# Side-chain choices in a minibinder against a plasmid stabilization protein

The site on this bacterial plasmid stabilization protein poses a problem of mixed chemistry. Nonpolar side chains on its strands and helices lie among charged and polar groups, so a binder has to cover greasy surface without stranding a charge away from water. The binder here is a helical miniprotein of 76 residues. All structures are modeled, and every effect on binding is a prediction drawn from them, not a measurement.

Target sequence: MYRIVLSERFQKELKKKIKQDPKLWQKVTKTLKLLSKDINHPSLRLHKLSGRNNWSVSVSKSYRIMINLDNGIIFCVKSGTHEEVY

Starting binder: SEEDKLQEQIEIVKKQLKEVDGMSKEEVIFMIQFLVLIVEDSEFDGSDVEALEAMSKEELISIAKKLAREYLEQNQ

Predicted starting complex, target first:
């Protein structure tokens, strides 16, 4: 089971998005719990991003989280639309 | 390193727990929202923002303290 760590940037971005769309909070919670327990679950649509050990995880059709994976830790770097993450 | 970032997050939660009695209601709700994301197997759902906003500050502080203590226990 992976431990979740949230960056300051991710926290600020999520706080703003939740104010605009409170239902996003439930989706993010569900996504991160699934990611922690079953990182290979197909609904996560995990995609490797170029460069460092960064991945994109799907929260919804229009919202994704950029993560870094290292040694049993999932570091949530930022989140947003496809264009904001990629 | 990501281990250093984990240790930093642990220290943040310790500080939140120390300070929560003096937070505004909005700040306590935010603390709960972030704790729910990082605590493993919490019995508290925390997923309905409207339900949190309807609670009293005293109820929210109690929930925030329980979550923070649970997180710190998981990361001893």
């Amino acid at each position: 089971m992976y431990r979740i760590v949230l960056s300051e940037r991710f926290q600020k971005e999520l706080k703003k998005k939740i104010k605009q769309d409170p239902k996003l909070w439930q989706k993010v919670t569900k996504t991160l719990k699934l990611l922690s327990k079953d990182i290979n679950h197909p609904s996560l649509r995990l995609h490797k991003l170029s460069g460092r050990n960064n991945w994109s995880v799907s929260v919804s059709k229009s919202y994704r989280i950029m993560i870094n994976l290292d040694n049993g830790i999932i570091f949530c770097v930022k989140s947003g639309t496809h264009e904001e993450v990629y | 390193s990501e281990e250093d970032k984990l240790q930093e997050q642990i220290e943040i939660v310790k500080k939140q727990l120390k300070e929560v009695d003096g937070m505004s209601k909005e700040e306590v709700i935010f603390m709960i929202q972030f704790l729910v994301l990082i605590v493993e197997d919490s019995e508290f759902d925390g997923s309905d923002v409207e339900a949190l906003e309807a609670m009293s500050k005293e109820e929210l502080i109690s929930i925030a303290k329980k979550l923070a203590r649970e997180y710190l226990e998981q990361n001893q």

Substitutions are always in the binder. Each mutant is compared with its parent, the best design up to that point.

## E2L

Can E2L be regarded as beneficial for engagement of the target?

Result: Yes, it is predicted to be beneficial. In the binder's first helix, Glu2 rests against target Ile73 and Asp70, placing two negative charges close together. Leucine keeps both neighbors and also reaches target Asn68 and Phe75. Relief of repulsion and better nonpolar coverage probably outweigh the contacts lost elsewhere, between binder Val36 and target Trp25 and between binder Leu37 and target Val28. This mutant becomes the parent.

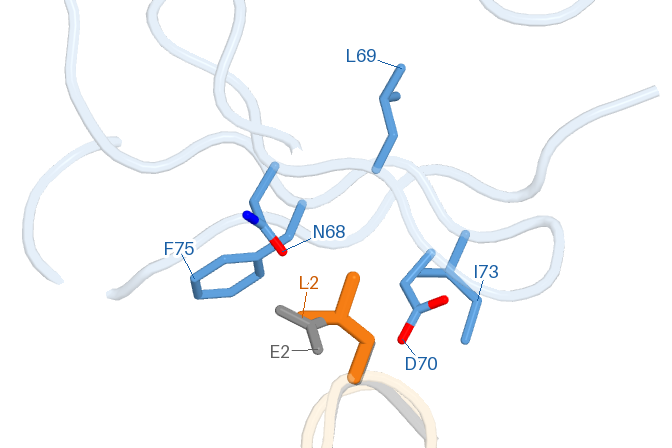
E2L is shown with the old side chain in gray, the new one in orange, and target Asn68, Leu69, Asp70, Ile73 and Phe75 in blue. Dashes in these pictures mark polar contacts in a single prediction; a bond that most other predictions lack is treated as absent in the text.

## K14E, K25R and F34M

Do K14E, K25R and F34M reduce binding to the target?

Result: No, they increase predicted binding. Binder positions 14 and 25 have no lasting target contact before or after. In the second helix, Met34 keeps phenylalanine's contacts with target Leu6 and Gln11 and adds Leu14, while binder Val36 and Leu37 regain their lost contacts. A flexible chain may fit here better than a rigid ring, although its effect is not isolated. All three substitutions carry forward.

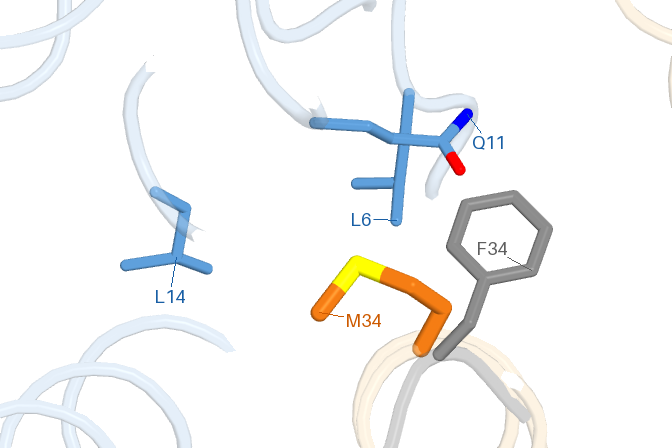
F34M is shown with target Leu6, Gln11 and Leu14.

## L6I, V36L and V49L

Would L6I, V36L and V49L strengthen how the binder grips the target?

Result: No, modeled binding stays roughly where it was. Binder Ile6 meets target Arg3, Val5 and Ile73 just as leucine does. Position 36 stays against target Trp25 but loses its backbone hydrogen bond to Lys33, and position 49 keeps target Pro22 but leaves Trp25. These swaps preserve nonpolar character, which may explain why they are tolerated. The parent is kept.

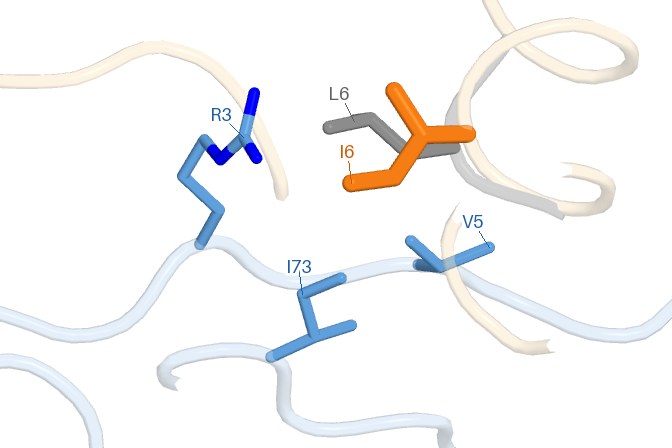
L6I is shown with target Arg3, Val5 and Ile73.

## L2Q, M34Y and V39W

Does combining L2Q, M34Y and V39W improve binding, or is it a liability?

Result: It is a large predicted liability. Binder Gln2 hydrogen-bonds to target Asn68 but loses Leu69, and binder Tyr34 no longer reaches target Leu14. The backbone hydrogen bonds from binder Val36 and loop position 39 to target Lys33 disappear, and binder Ile38 leaves target Ile4. The bulky rings may disturb the seating of the second helix, but no single substitution can be blamed. None is retained.

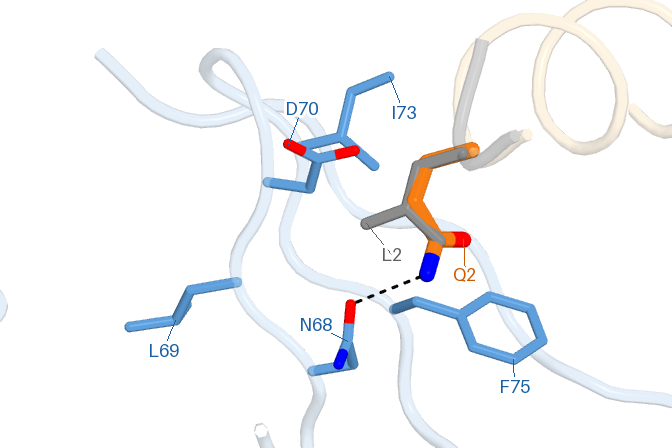
L2Q is shown with target Asn68, Leu69, Asp70, Ile73 and Phe75.

## M34L

Can M34L be regarded as beneficial for engagement of the target?

Result: No, it is computed to be inconsequential. Leucine keeps methionine's contacts with target Leu6 and Gln11 but misses Leu14. Reaching Leu14 therefore seems dispensable, and either nonaromatic, hydrophobic side chain serves. The parent keeps Met34.

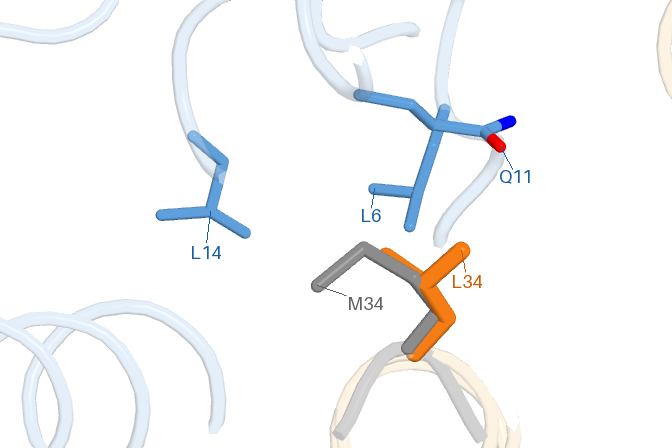
M34L is shown with target Leu6, Gln11 and Leu14.

## K5V, S47Q and V49F

Do K5V, S47Q and V49F reduce binding to the target?

Result: No, predicted binding holds. Binder position 5 keeps target Phe75 and adds target Val5. Loop position 47 moves from target Gln26 to Trp25, while position 49, in the third helix, trades target Trp25 for Ile18 and keeps Pro22. Binder Asp45 gains a salt bridge to target Lys33, and binder Leu2 loses target Leu69. The rearrangement brings no apparent net gain, and the parent stands.

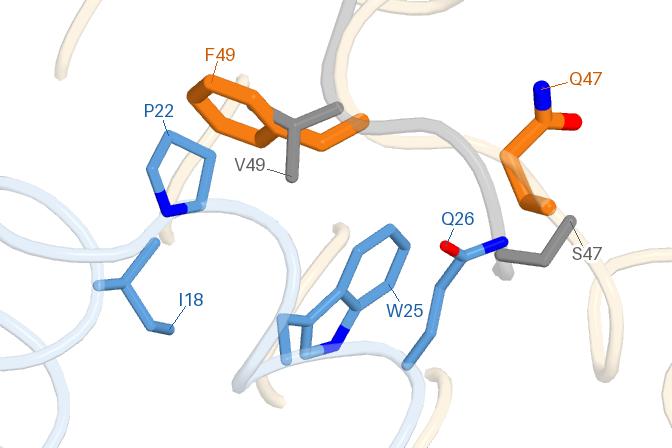
V49F and S47Q are shown with target Ile18, Pro22, Trp25 and Gln26.

## D48T

Would D48T strengthen how the binder grips the target?

Result: Yes, it strengthens modeled binding. Binder Asp48, in the loop before the third helix, only grazes target Trp25, whereas threonine settles against target Gln26. Binder Ser47 shifts from Gln26 to Trp25, and binder Asp45 forms a salt bridge with target Lys33. A small, uncharged side chain may seat this loop better. The bridge alone is a doubtful explanation, since the previous mutant has it without benefit. D48T joins the parent.

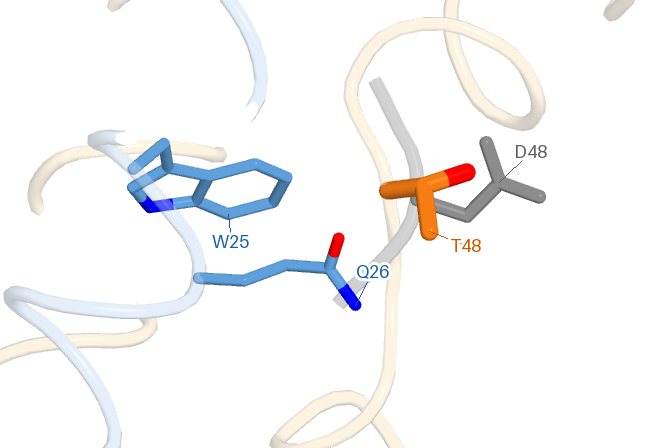
D48T is shown with target Trp25 and Gln26.

## E3M

Does E3M improve binding, or is it a liability?

Result: Neither; the prediction is neutral. In the first helix, binder Glu3 hydrogen-bonds to target Asn71. Methionine gives up that bond and leans on target Ile73, plausibly exchanging a polar interaction for a nonpolar one of similar worth. Glu3 stays.

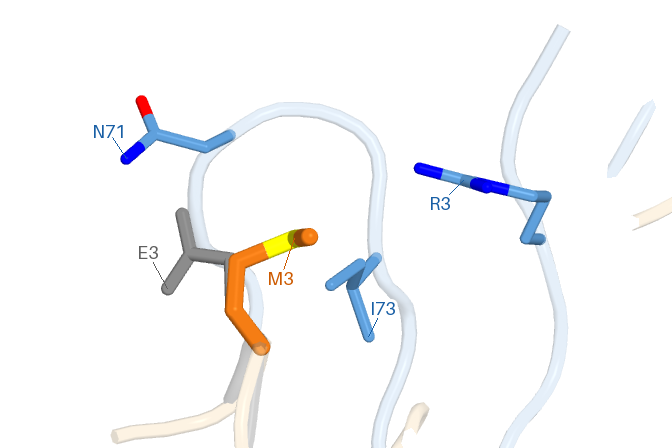
E3M is shown with target Arg3, Asn71 and Ile73.

## K5L, Q33V and T48W

Can K5L, Q33V and T48W be regarded as beneficial for engagement of the target?

Result: No, together they are predicted to be detrimental. Binder Leu5 still meets target Phe75, and binder Val33 preserves both the packing and the backbone hydrogen bond with target Trp25. Trp48, however, loses threonine's hold on target Gln26 and finds no stable replacement. Binder Asp45 also loses its salt bridge, and binder Ser47 leaves target Trp25. This suggests that tryptophan unsettles the loop, though the other substitutions may contribute. The parent is unchanged.

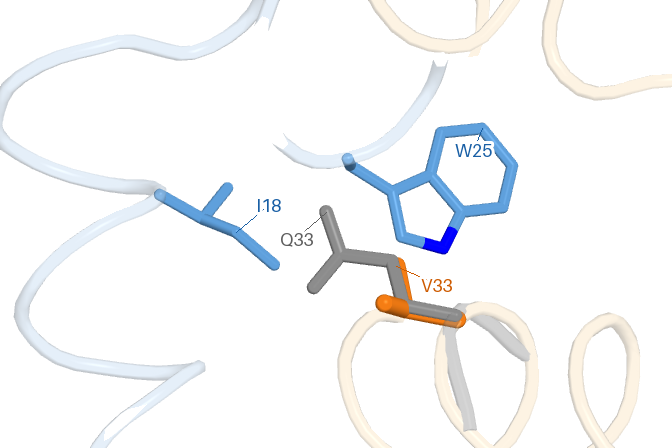
Q33V is shown with target Ile18 and Trp25.

## L2M

Does L2M reduce binding to the target?

Result: No, computed binding holds. Methionine covers target Asn68, Asp70, Ile73 and Phe75, missing only Leu69 among leucine's partners. Both side chains offer nonpolar surface without putting a charge beside Asp70, which probably explains the tie. The parent keeps Leu2.

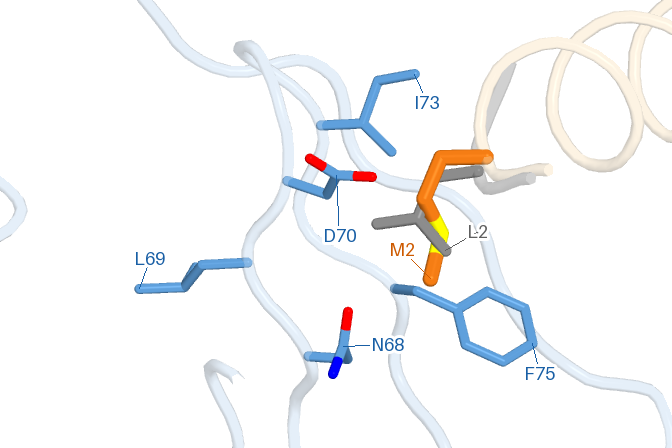
L2M is shown with target Asn68, Leu69, Asp70, Ile73 and Phe75.

## F30Y

Would F30Y strengthen how the binder grips the target?

Result: No, the predicted grip is about the same. Phe30, in the binder's second helix, lies against target Gln11 and Lys15. Tyrosine retains only Lys15, and its added hydroxyl makes no modeled hydrogen bond to the target. The substitution is not carried forward.

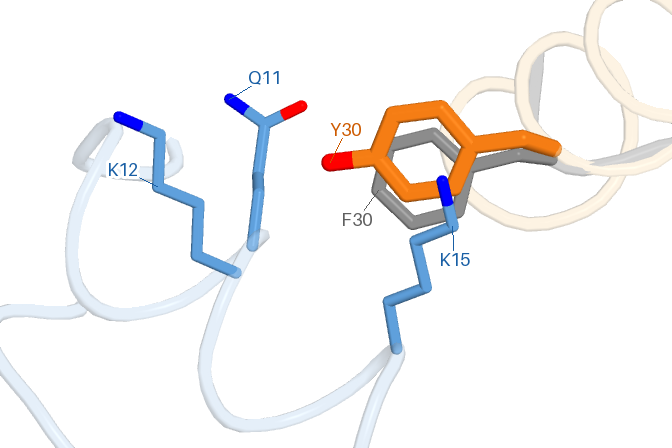
F30Y is shown with target Gln11, Lys12 and Lys15.

## V39T

Does V39T improve binding, or is it a liability?

Result: Neither; it is modeled as neutral. Binder position 39 hydrogen-bonds to target Lys33 through the backbone, and threonine, close to valine in shape, preserves that bond. Elsewhere, binder Glu3 comes near the like charge of target Asp70 without an evident net cost. Val39 remains.

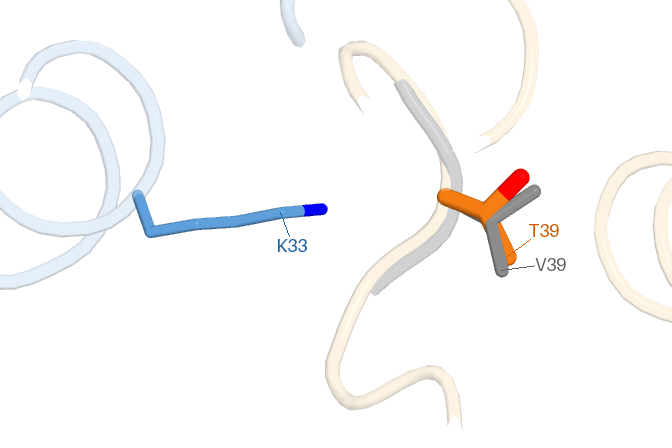
V39T is shown with target Lys33.

## F30D, D45Q and G46N

Can F30D, D45Q and G46N be regarded as beneficial for engagement of the target?

Result: No, they are predicted to be inconsequential. Binder Asp30 keeps target Lys15 but loses Gln11. Binder Gln45 gives up the salt bridge and merely brushes target Thr29 and Lys33. In return, backbone hydrogen bonds link binder Asn46 to target Gln26 and binder Leu37 to target Lys33, and binder Met34 reaches target Lys15. Either these gains offset the losses, or the ring and bridge contribute little. The parent stands.

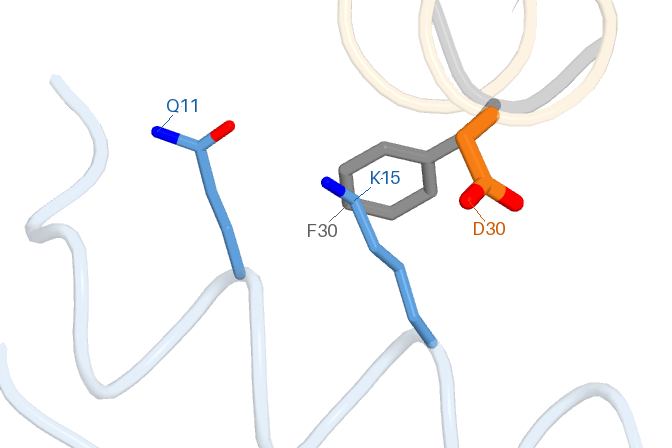
F30D is shown with target Gln11 and Lys15.

## E40R

Does E40R reduce binding to the target?

Result: No, binding is expected to hold. Glutamate and arginine at this binder loop position both rest on target Met1. Neither forms a salt bridge with the target, which may be why reversing the charge matters so little. Glu40 is kept.

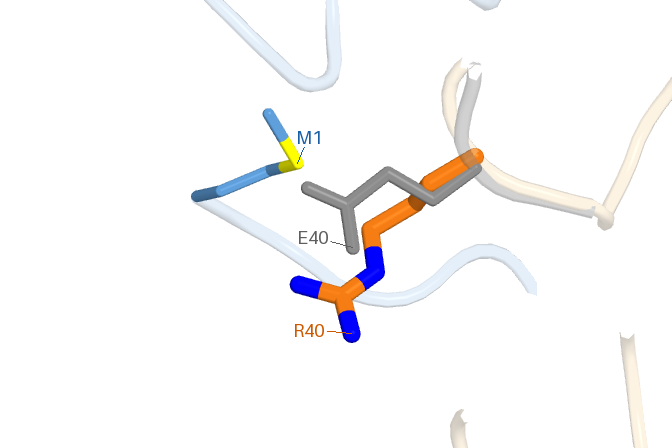
E40R is shown with target Met1.

## E11K, G46N and S47A

Would E11K, G46N and S47A strengthen how the binder grips the target?

Result: No, computed binding stays roughly where it was. Binder position 11 has no persistent target partner with either charge. Asn46, like glycine, only skims target Gln26, and Ala47 keeps serine's contact with target Trp25, suggesting that the hydroxyl is unnecessary. None of the three is carried forward.

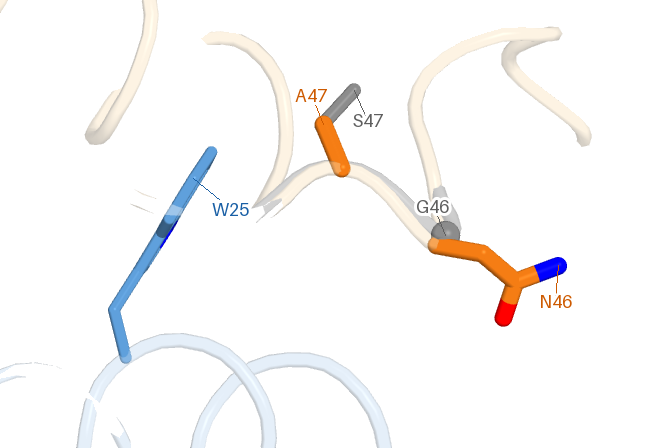
S47A and G46N are shown with target Trp25.

## L6V

Does L6V improve binding, or is it a liability?

Result: Neither; its predicted effect is neutral. Although shorter than leucine, valine still reaches from the binder's first helix to target Arg3, Val5 and Ile73. This strand surface appears to accept branched hydrophobic side chains of either length. The parent keeps Leu6.

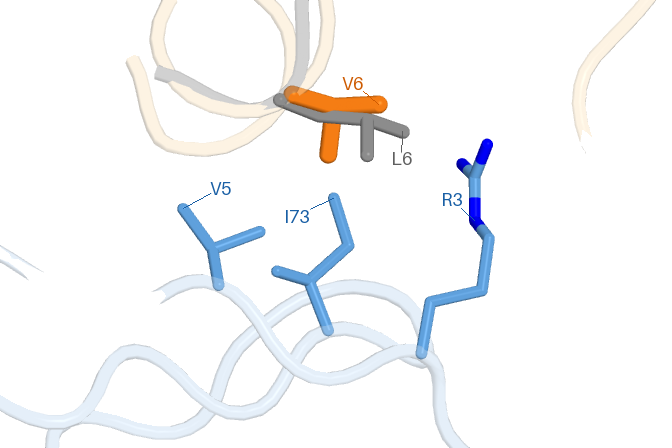
L6V is shown with target Arg3, Val5 and Ile73.

## S47R

Can S47R be regarded as beneficial for engagement of the target?

Result: No, it is inconsequential in the prediction. Arginine lies against target Trp25, as serine does. A positive side chain can interact favorably with an aromatic ring, but here the extra length and charge bring no evident advantage. Ser47 stays.

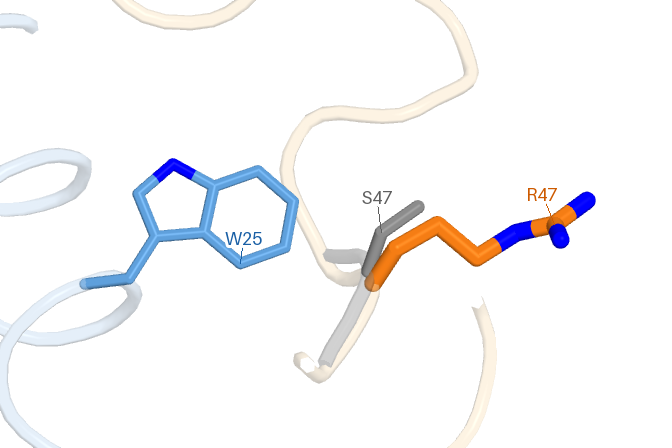
S47R is shown with target Trp25.

## The resulting design

The best design overall is the D48T mutant, which also carries E2L, K14E, K25R and F34M. Its predicted binding is far better than that of the starting binder, and its interface is modeled with confidence.

Final binder: SLEDKLQEQIEIVEKQLKEVDGMSREEVIFMIQMLVLIVEDSEFDGSTVEALEAMSKEELISIAKKLAREYLEQNQ

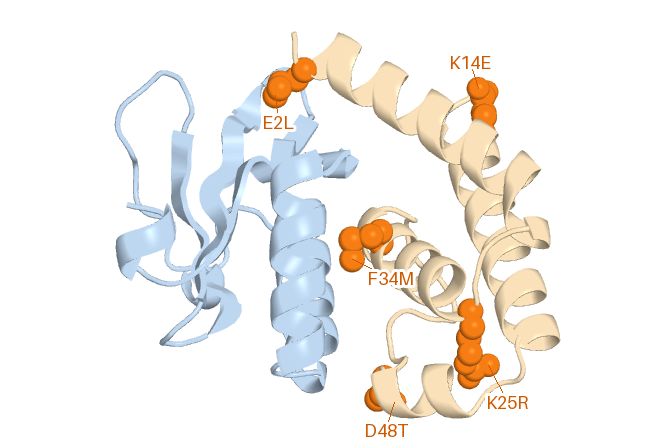
The whole final complex is shown with the target in pale blue, the binder in pale orange, and side chains that differ from the start as orange spheres.

## What this target wants from a binder

Along the target's strands, the predictions favor nonpolar side chains from the binder's first helix. Position 2 suits leucine or methionine against target Ile73 and Phe75, and position 6 accepts leucine, isoleucine or valine. Binder Gln9, never varied, hydrogen-bonds to the backbone of target Ile4 and Leu6.

In the second helix, the favored designs have methionine or leucine at position 34. Binder Leu37 and Ile38 cover the nonpolar surface around target Leu6, while binder Glu26 and Asp41 pair with target Lys19 and Lys37, respectively. The importance of these four binder residues is inferred from contacts alone.

In the loop, the predictions favor threonine at position 48, against target Gln26, and accept valine or threonine at position 39, preserving the backbone bond to target Lys33. Binder positions 3, 30, 40 and 47 tolerate varied chemistry.

The clearest things to avoid are glutamate at position 2, beside target Asp70, and aspartate at position 48. Aromatic side chains at positions 34, 39 and 48 also appear unfavorable for predicted binding, although that evidence comes only from combined substitutions.